The target is a possible ferredoxin from Prochlorococcus marinus.

Target sequence: MTTIRFIREGLDIQCKPGENLRELIIREKLQLYGLKGLLGNCNGAGQCSTCFVSIEGGNKNSLSPLTFVEEEKLKNRPENWRLACQTLIRSSALILTKPQSPPSNLDELKQISEYKKLPR

Starting nanobody, numbered sequentially: QVQLQESGGGLVQAGGSLKLSCTASGLTSSIDALGWFRQIARKKREFVASIELDGGSTNYLDSVKGRFIISRDDAKNTLYLQMNSLKPEDTAVYYCAARDRRVVYFRSRTLHYWGQGTQVTVSS

Co-folded model of the target and the binder:
Amino acid sequence: MTTIRFIREGLDIQCKPGENLRELIIREKLQLYGLKGLLGNCNGAGQCSTCFVSIEGGNKNSLSPLTFVEEEKLKNRPENWRLACQTLIRSSALILTKPQSPPSNLDELKQISEYKKLPR
Amino acid sequence: QVQLQESGGGLVQAGGSLKLSCTASGLTSSIDALGWFRQIARKKREFVASIELDGGSTNYLDSVKGRFIISRDDAKNTLYLQMNSLKPEDTAVYYCAARDRRVVYFRSRTLHYWGQGTQVTVSS
């Protein structure tokens, strides 16, 4: 069993390797999209650049490699950002939803979350 | 269903000691941590100490570190807080709390299982 820790939501979600990150977030009823993405997302095709997440922890192989779509759409974004619709889960990781609007206490939340062990 | 009941509160002189107990019943396998919060009147509940049920790792509020000791007795389903070197600023209602494994943070806003509280008063 693999666990995704959603830092904004304070939830650990169990999943299987190979699951699509966008589909996991929607299945668990977490808010993936901001207002713009709710009004006009591409349903996971990768073209609208509205399903941003950031990787806040885990190992370099926790998620599938960047896709060609992601390389184009994320070229002006921080290196730890992904498009959830293009991302397959491989092992446990820490994820921030809507990294374009980060919580003001993100550093504190990350420190606190390290206290609770994250399965491989 | 999870039920938590605190006991052991009371009046104690500054520099004294007190041991709080929290009897837990109905703990399911989904509960992965227990701990203590305290509340001074008209303020938010403040984290005091927690213990992870798997492995026994503990965490403490900086101002109580070295003075308070959290522990548990699995046979009695009881959580303890040994409070030493008490100060007047430790005066509060103390609450026992439990965390479901899906919840990341041991914080008053995210926890759903609480006791009813026990008053601790430290006289100067």

All structures and binding changes here are computed predictions rather than measurements.

The first candidate, S50G+N59Y+R107S, underperforms the start by a wide margin in silico. Originally, S50 in CDR2 makes no lasting contact, N59 grazes target Y115, and R107 in CDR3 forms a salt bridge with target E108. The variant cannot be placed reliably on the target. Losing the charge pair may contribute, but the three replacements are not tested separately.

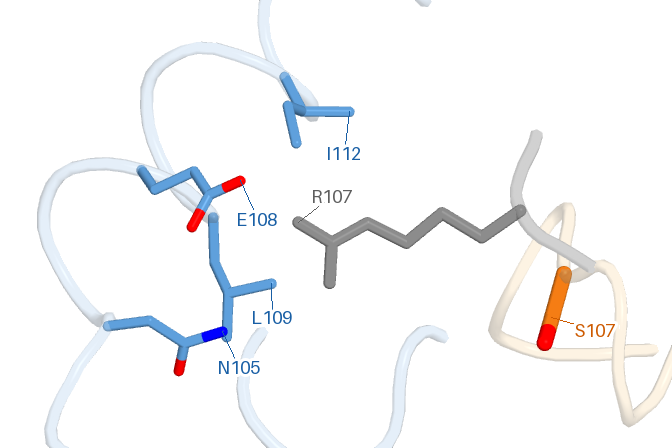
R107S near target E108, L109 and I112, with the old side chain gray, the new one orange and target residues blue. These views use one predicted model apiece and draw its polar contacts as dashes; some don't hold up in repeat predictions, and the text doesn't count them.

Y105R, again made on the start, comes out far behind in the prediction. This CDR3 tyrosine hydrogen-bonds to the backbone of target I7 and lies against G10, L109, I112 and S113. With arginine, no convincing complex emerges, plausibly because a flexible, charged chain is a poor substitute for a ring on this largely nonpolar patch.

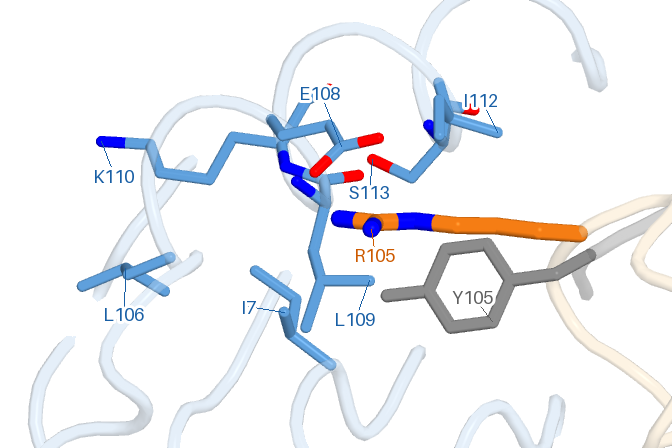
Y105R with target I7, L109, I112 and S113.

E52P+R102K+Y105R is expected to reduce affinity sharply. E52 in CDR2 only brushes target Y115, whereas R102 in CDR3 pairs its backbone with target D12 and its charge with E28. The variant's placement is uncertain. Y105R does comparable damage alone, so we learn little about the proline or lysine.

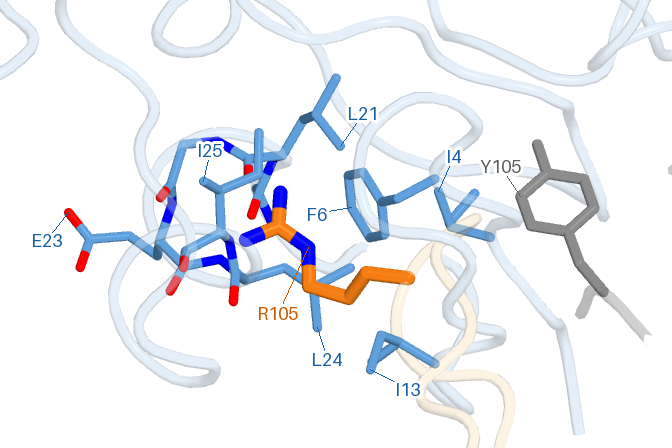
Y105R overlaid on the earlier pose, with target F6, I13 and L24.

T58P+N59L+V103I also falls far behind in the prediction. Binder T58 has no stable partner, N59 skims target Y115, and V103 hydrogen-bonds to target K116 through its backbone. Isoleucine could keep that bond, so the contacts do not explain why the binding mode becomes unclear. Proline might distort CDR2.

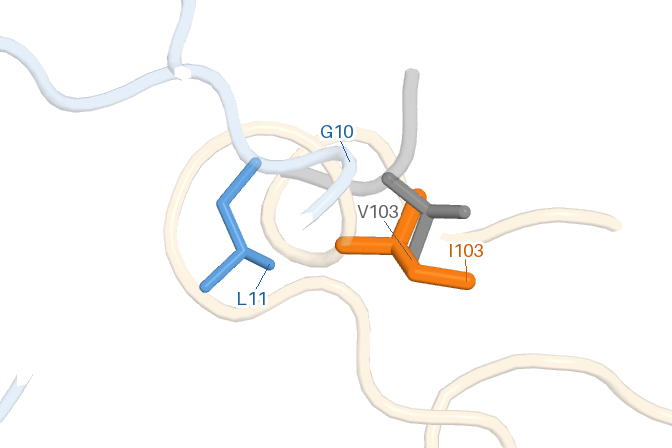
V103I beside target G10 and L11.

V104E strongly underperforms in silico. The CDR3 valine nestles among target R5, G10, L11 and S113, with a main-chain hydrogen bond to G10. Glutamate yields no dependable pose despite the nearby target arginine. It may be too long for the space, or repelled by target D12.

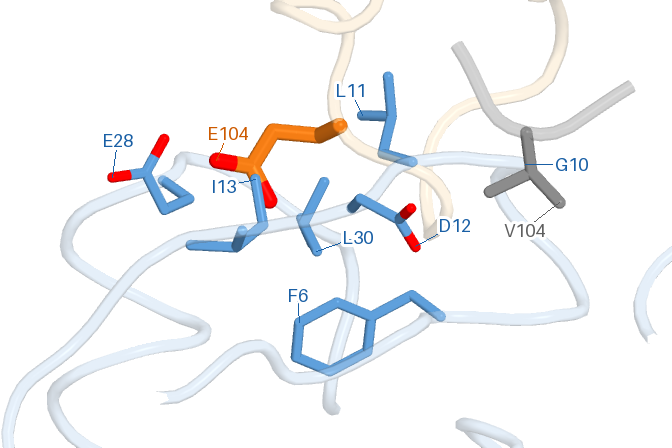
V104E with target G10, L11 and D12.

V104S outperforms the start in silico and becomes the best design so far. Serine keeps the contacts with target R5 and G10, including the main-chain bond, and adds hydrogen bonds to the backbone of G10, L11 and D12 and to the D12 side chain. Binder Y105 also settles against target I7. A small hydroxyl group seems to suit this stretch because it can satisfy polar groups that valine only covers.

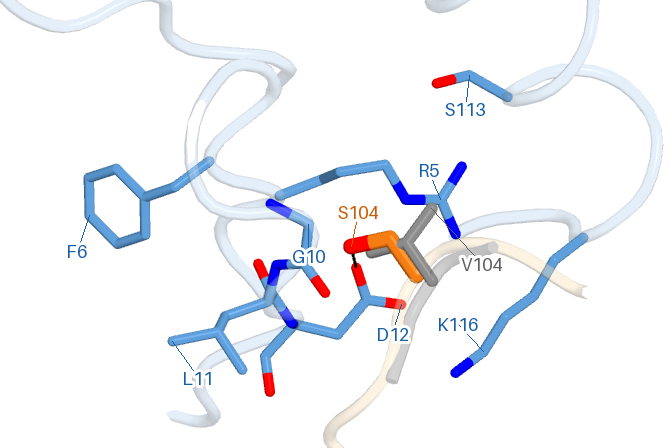
V104S among target R5, G10, L11 and D12.

V103R, added to the V104S design, is expected to reduce affinity greatly. The valine's link to target K116 uses its backbone, which arginine also has, yet the complex is no longer predicted with confidence. The contacts offer no clear reason.

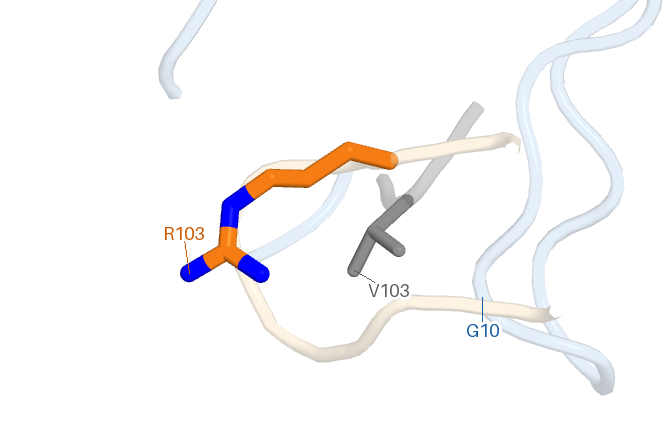
V103R next to target G10.

E52F+D100E comes out far behind the best design so far in the prediction. Binder E52 lightly touches target Y115 and K116, and D100 in CDR3 just reaches K116. The candidate has no well-defined placement. Disturbing the acidic groups around that lysine could matter, though neither replacement can be singled out.

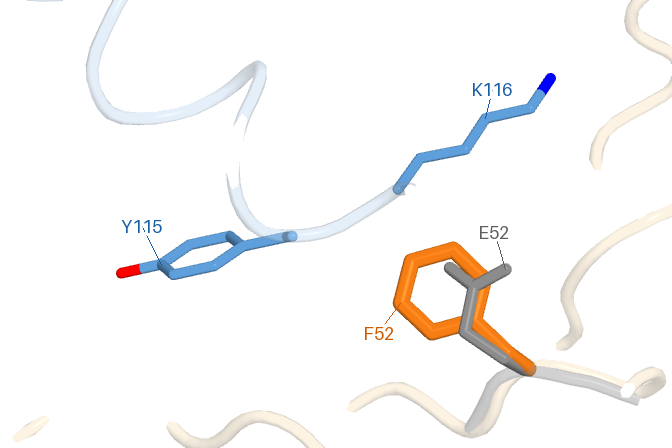
E52F near target Y115 and K116.

N59V alone underperforms heavily in silico. In the V104S design, this CDR2 asparagine rests against target Y115. Valine looks like a reasonable neighbor for an aromatic ring, so that contact does not account for the loss of a reliable pose.

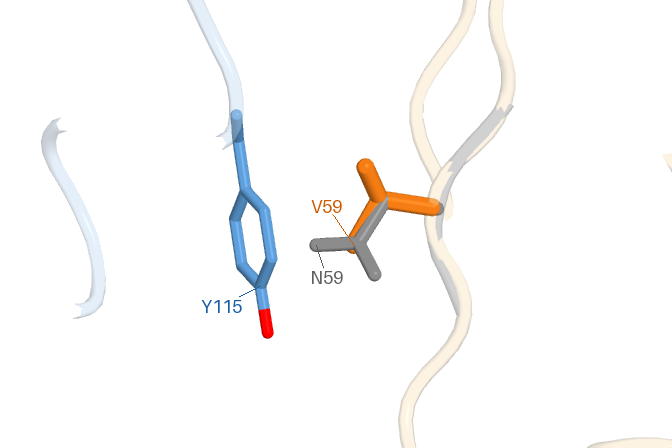
N59V beside target Y115.

G55D+V103R+R109E comes out ahead in the prediction, and all three replacements are carried forward. D55 in CDR2 makes a salt bridge with target K117, where glycine had no lasting contact. R103 keeps the backbone bond to target K116 and now leans on L11, while binder E52 moves against target K116. Binder position 109 has no steady partner before or after. The new charge pair is an appealing explanation, but it is not isolated, and since V103R did poorly alone, its effect evidently depends on context.

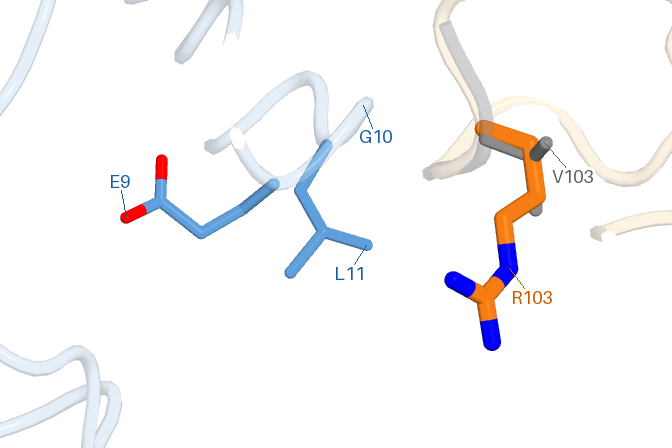
V103R with target E9, G10 and L11.

With Y105G+F106L, affinity is expected to drop steeply from this new best. Glycine removes the ring that covers target I7, G10, L109, I112 and S113, and the model finds no trustworthy arrangement. Binder F106 has no regular contact, making the missing tyrosine the likelier cause.

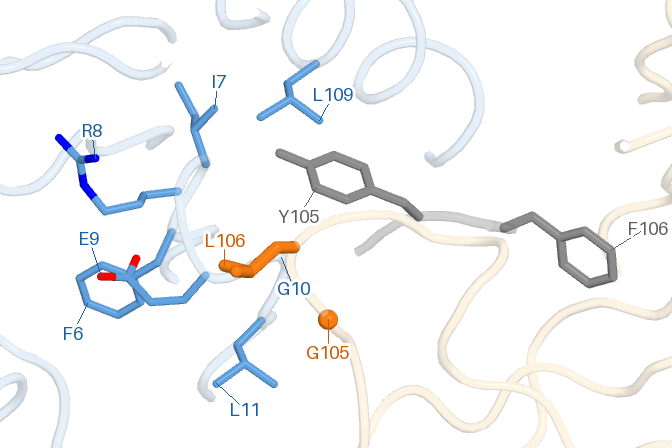
Y105G+F106L with target I7, G10 and L109.

S104G lands far behind in the prediction. Serine sits against target R5 and G10 and hydrogen-bonds with G10, L11 and D12. Glycine has no hydroxyl and makes the loop more flexible, either of which could explain the unresolved pose. Small size alone is apparently not enough here.

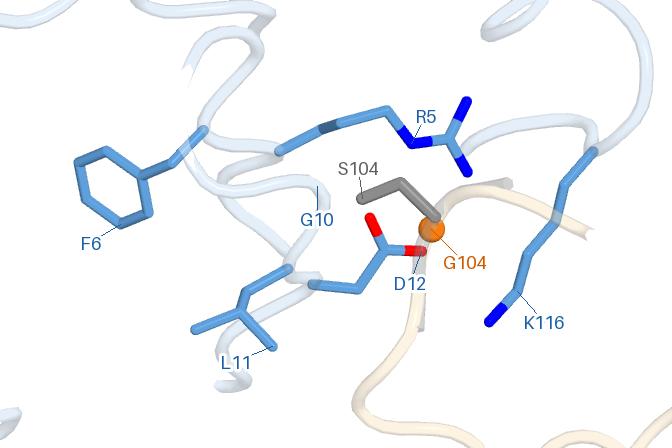
S104G among target R5, G10, L11 and D12.

R107K performs about level with the best design so far in silico and is not kept. By this stage the arginine lies along target L109 and I112. Lysine preserves both contacts and adds a salt bridge to target E108. Either long, basic side chain seems to serve, and the extra charge pair brings no evident gain.

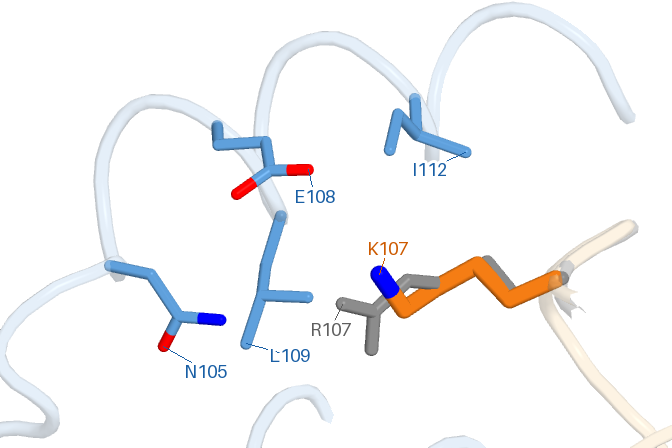
R107K near target E108, L109 and I112.

R99W+Y105G+F106Q underperforms by a large margin in silico. The nanobody adopts a different pose. R99 in CDR3 had pressed against target K116 despite their like charges, while W99 meets target I112 and Y115. Q106 gains packing and a backbone hydrogen bond with target Q14, but G105 holds none of the tyrosine's contacts. The new interactions apparently cannot make up for those lost.

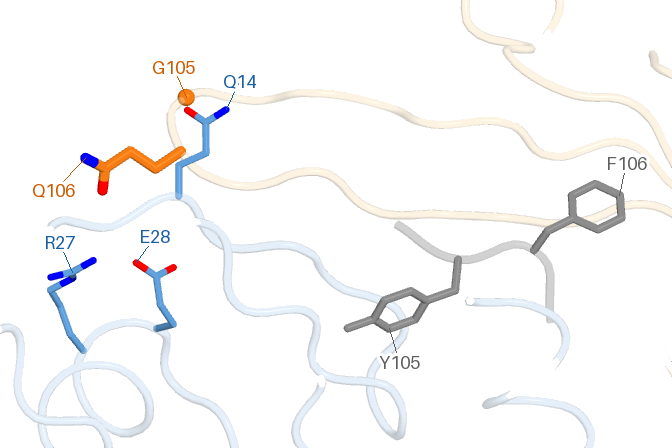
Y105G+F106Q with target Q14, R27 and E28, the old binder overlaid on the new pose.

N59V+T110D is expected to enhance affinity, and the pair joins the best design so far. V59 rests on target Y115 as asparagine did, CDR3 position 110 makes no consistent contact either way, and binder E52 loses its packing against target K116. These contacts do not explain the gain. N59V alone fared badly earlier, so T110D or the replacements adopted in between probably change its effect.

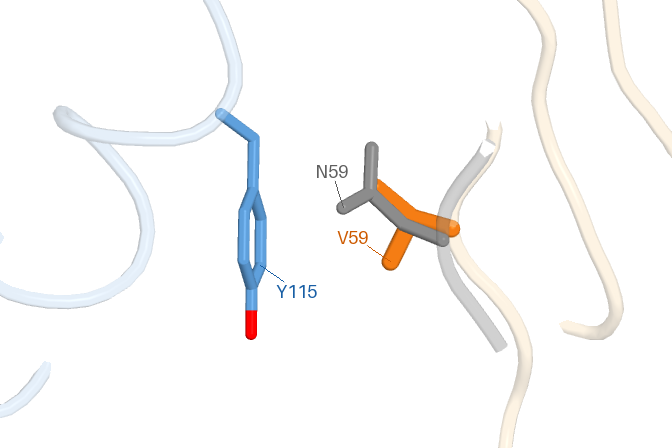
N59V against target Y115.

Y105R, retried on this background, again finishes far behind in the prediction. The tyrosine still bonds to the backbone of target I7 and covers G10, L109, I112 and S113, and arginine again leaves the docking uncertain. The gains elsewhere do not seem to make the ring dispensable.

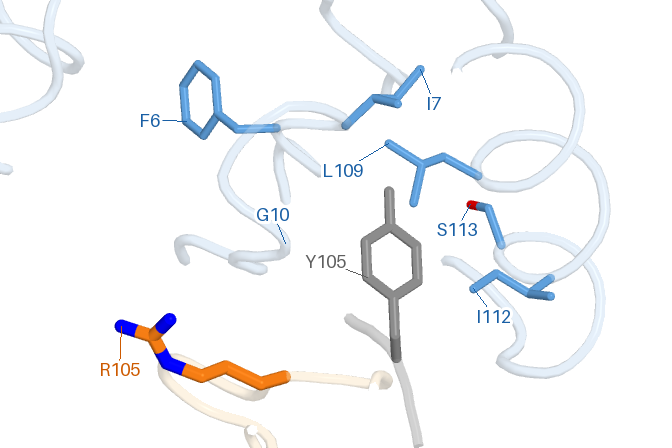
Y105R with target I7, G10, L109 and I112.

For R101W+R103Q+R107Y, the expected result is much lower affinity. Binder R101 and R103 both offer backbone hydrogen bonds to target K116, while R103 touches target L11 and R107 touches I112. No credible pose remains. Bulky rings or the loss of positive charge could upset CDR3, but the effects cannot be separated.

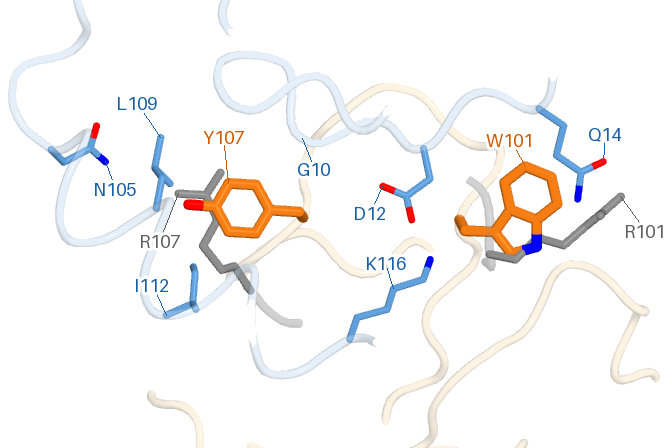
R101W+R107Y with target D12, L109, I112 and K116.

R102E+Y105G severely underperforms in silico. Binder R102 pairs with the backbone of target D12 and forms a salt bridge with E28, so glutamate would bring like charges together. Glycine also strips away the tyrosine's packing around target L109 and I112. Either could contribute to the lack of a settled binding mode.

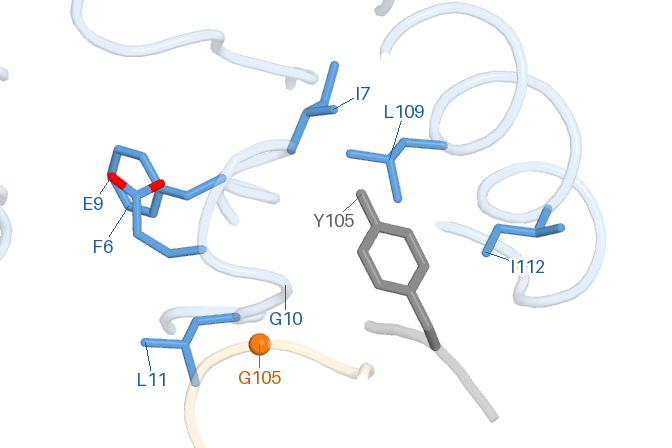
Y105G with target I7, G10, L109 and I112.

The best design overall is G55D+N59V+V103R+V104S+R109E+T110D, which comes out far ahead of the start in the prediction and has a confidently modelled interface.

Final sequence: QVQLQESGGGLVQAGGSLKLSCTASGLTSSIDALGWFRQIARKKREFVASIELDDGSTVYLDSVKGRFIISRDDAKNTLYLQMNSLKPEDTAVYYCAARDRRRSYFRSEDLHYWGQGTQVTVSS

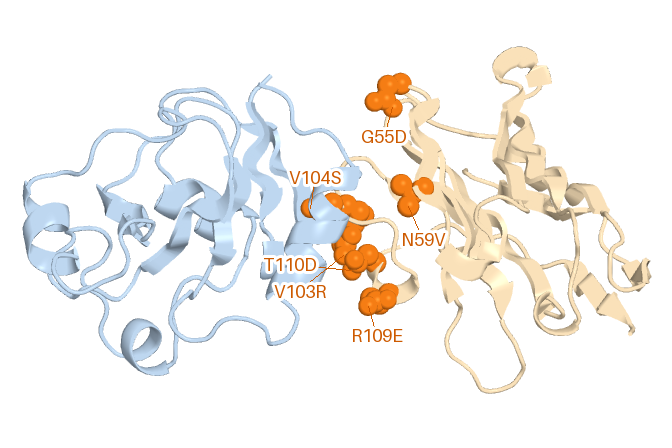
The final complex, with the target pale blue, the binder pale orange and side chains that differ from the start as orange spheres.

For this target, the predictions favor an interface centered on CDR3. The clearest preferences are tyrosine at binder position 105, spanning target I7, G10 and the helix bearing L109, I112 and S113, and a small hydrogen-bonding serine at 104, facing target G10 through D12. Around them, binder R102 engages target D12 and E28, the backbone of binder 101 and 103 holds target K116, and either arginine or lysine at 107 can lie along target I112.

Outside CDR3, the favored design sets acidic D32 and D55 opposite target K116 and K117, respectively, and V59 against target Y115. G55D+V103R+R109E and N59V+T110D are best kept as sets, since V103R and N59V each fall far behind when tried alone on an earlier design. The predictions argue against glutamate or glycine at binder position 104 and arginine at 105, and every candidate that gives up Y105 is expected to bind much more weakly.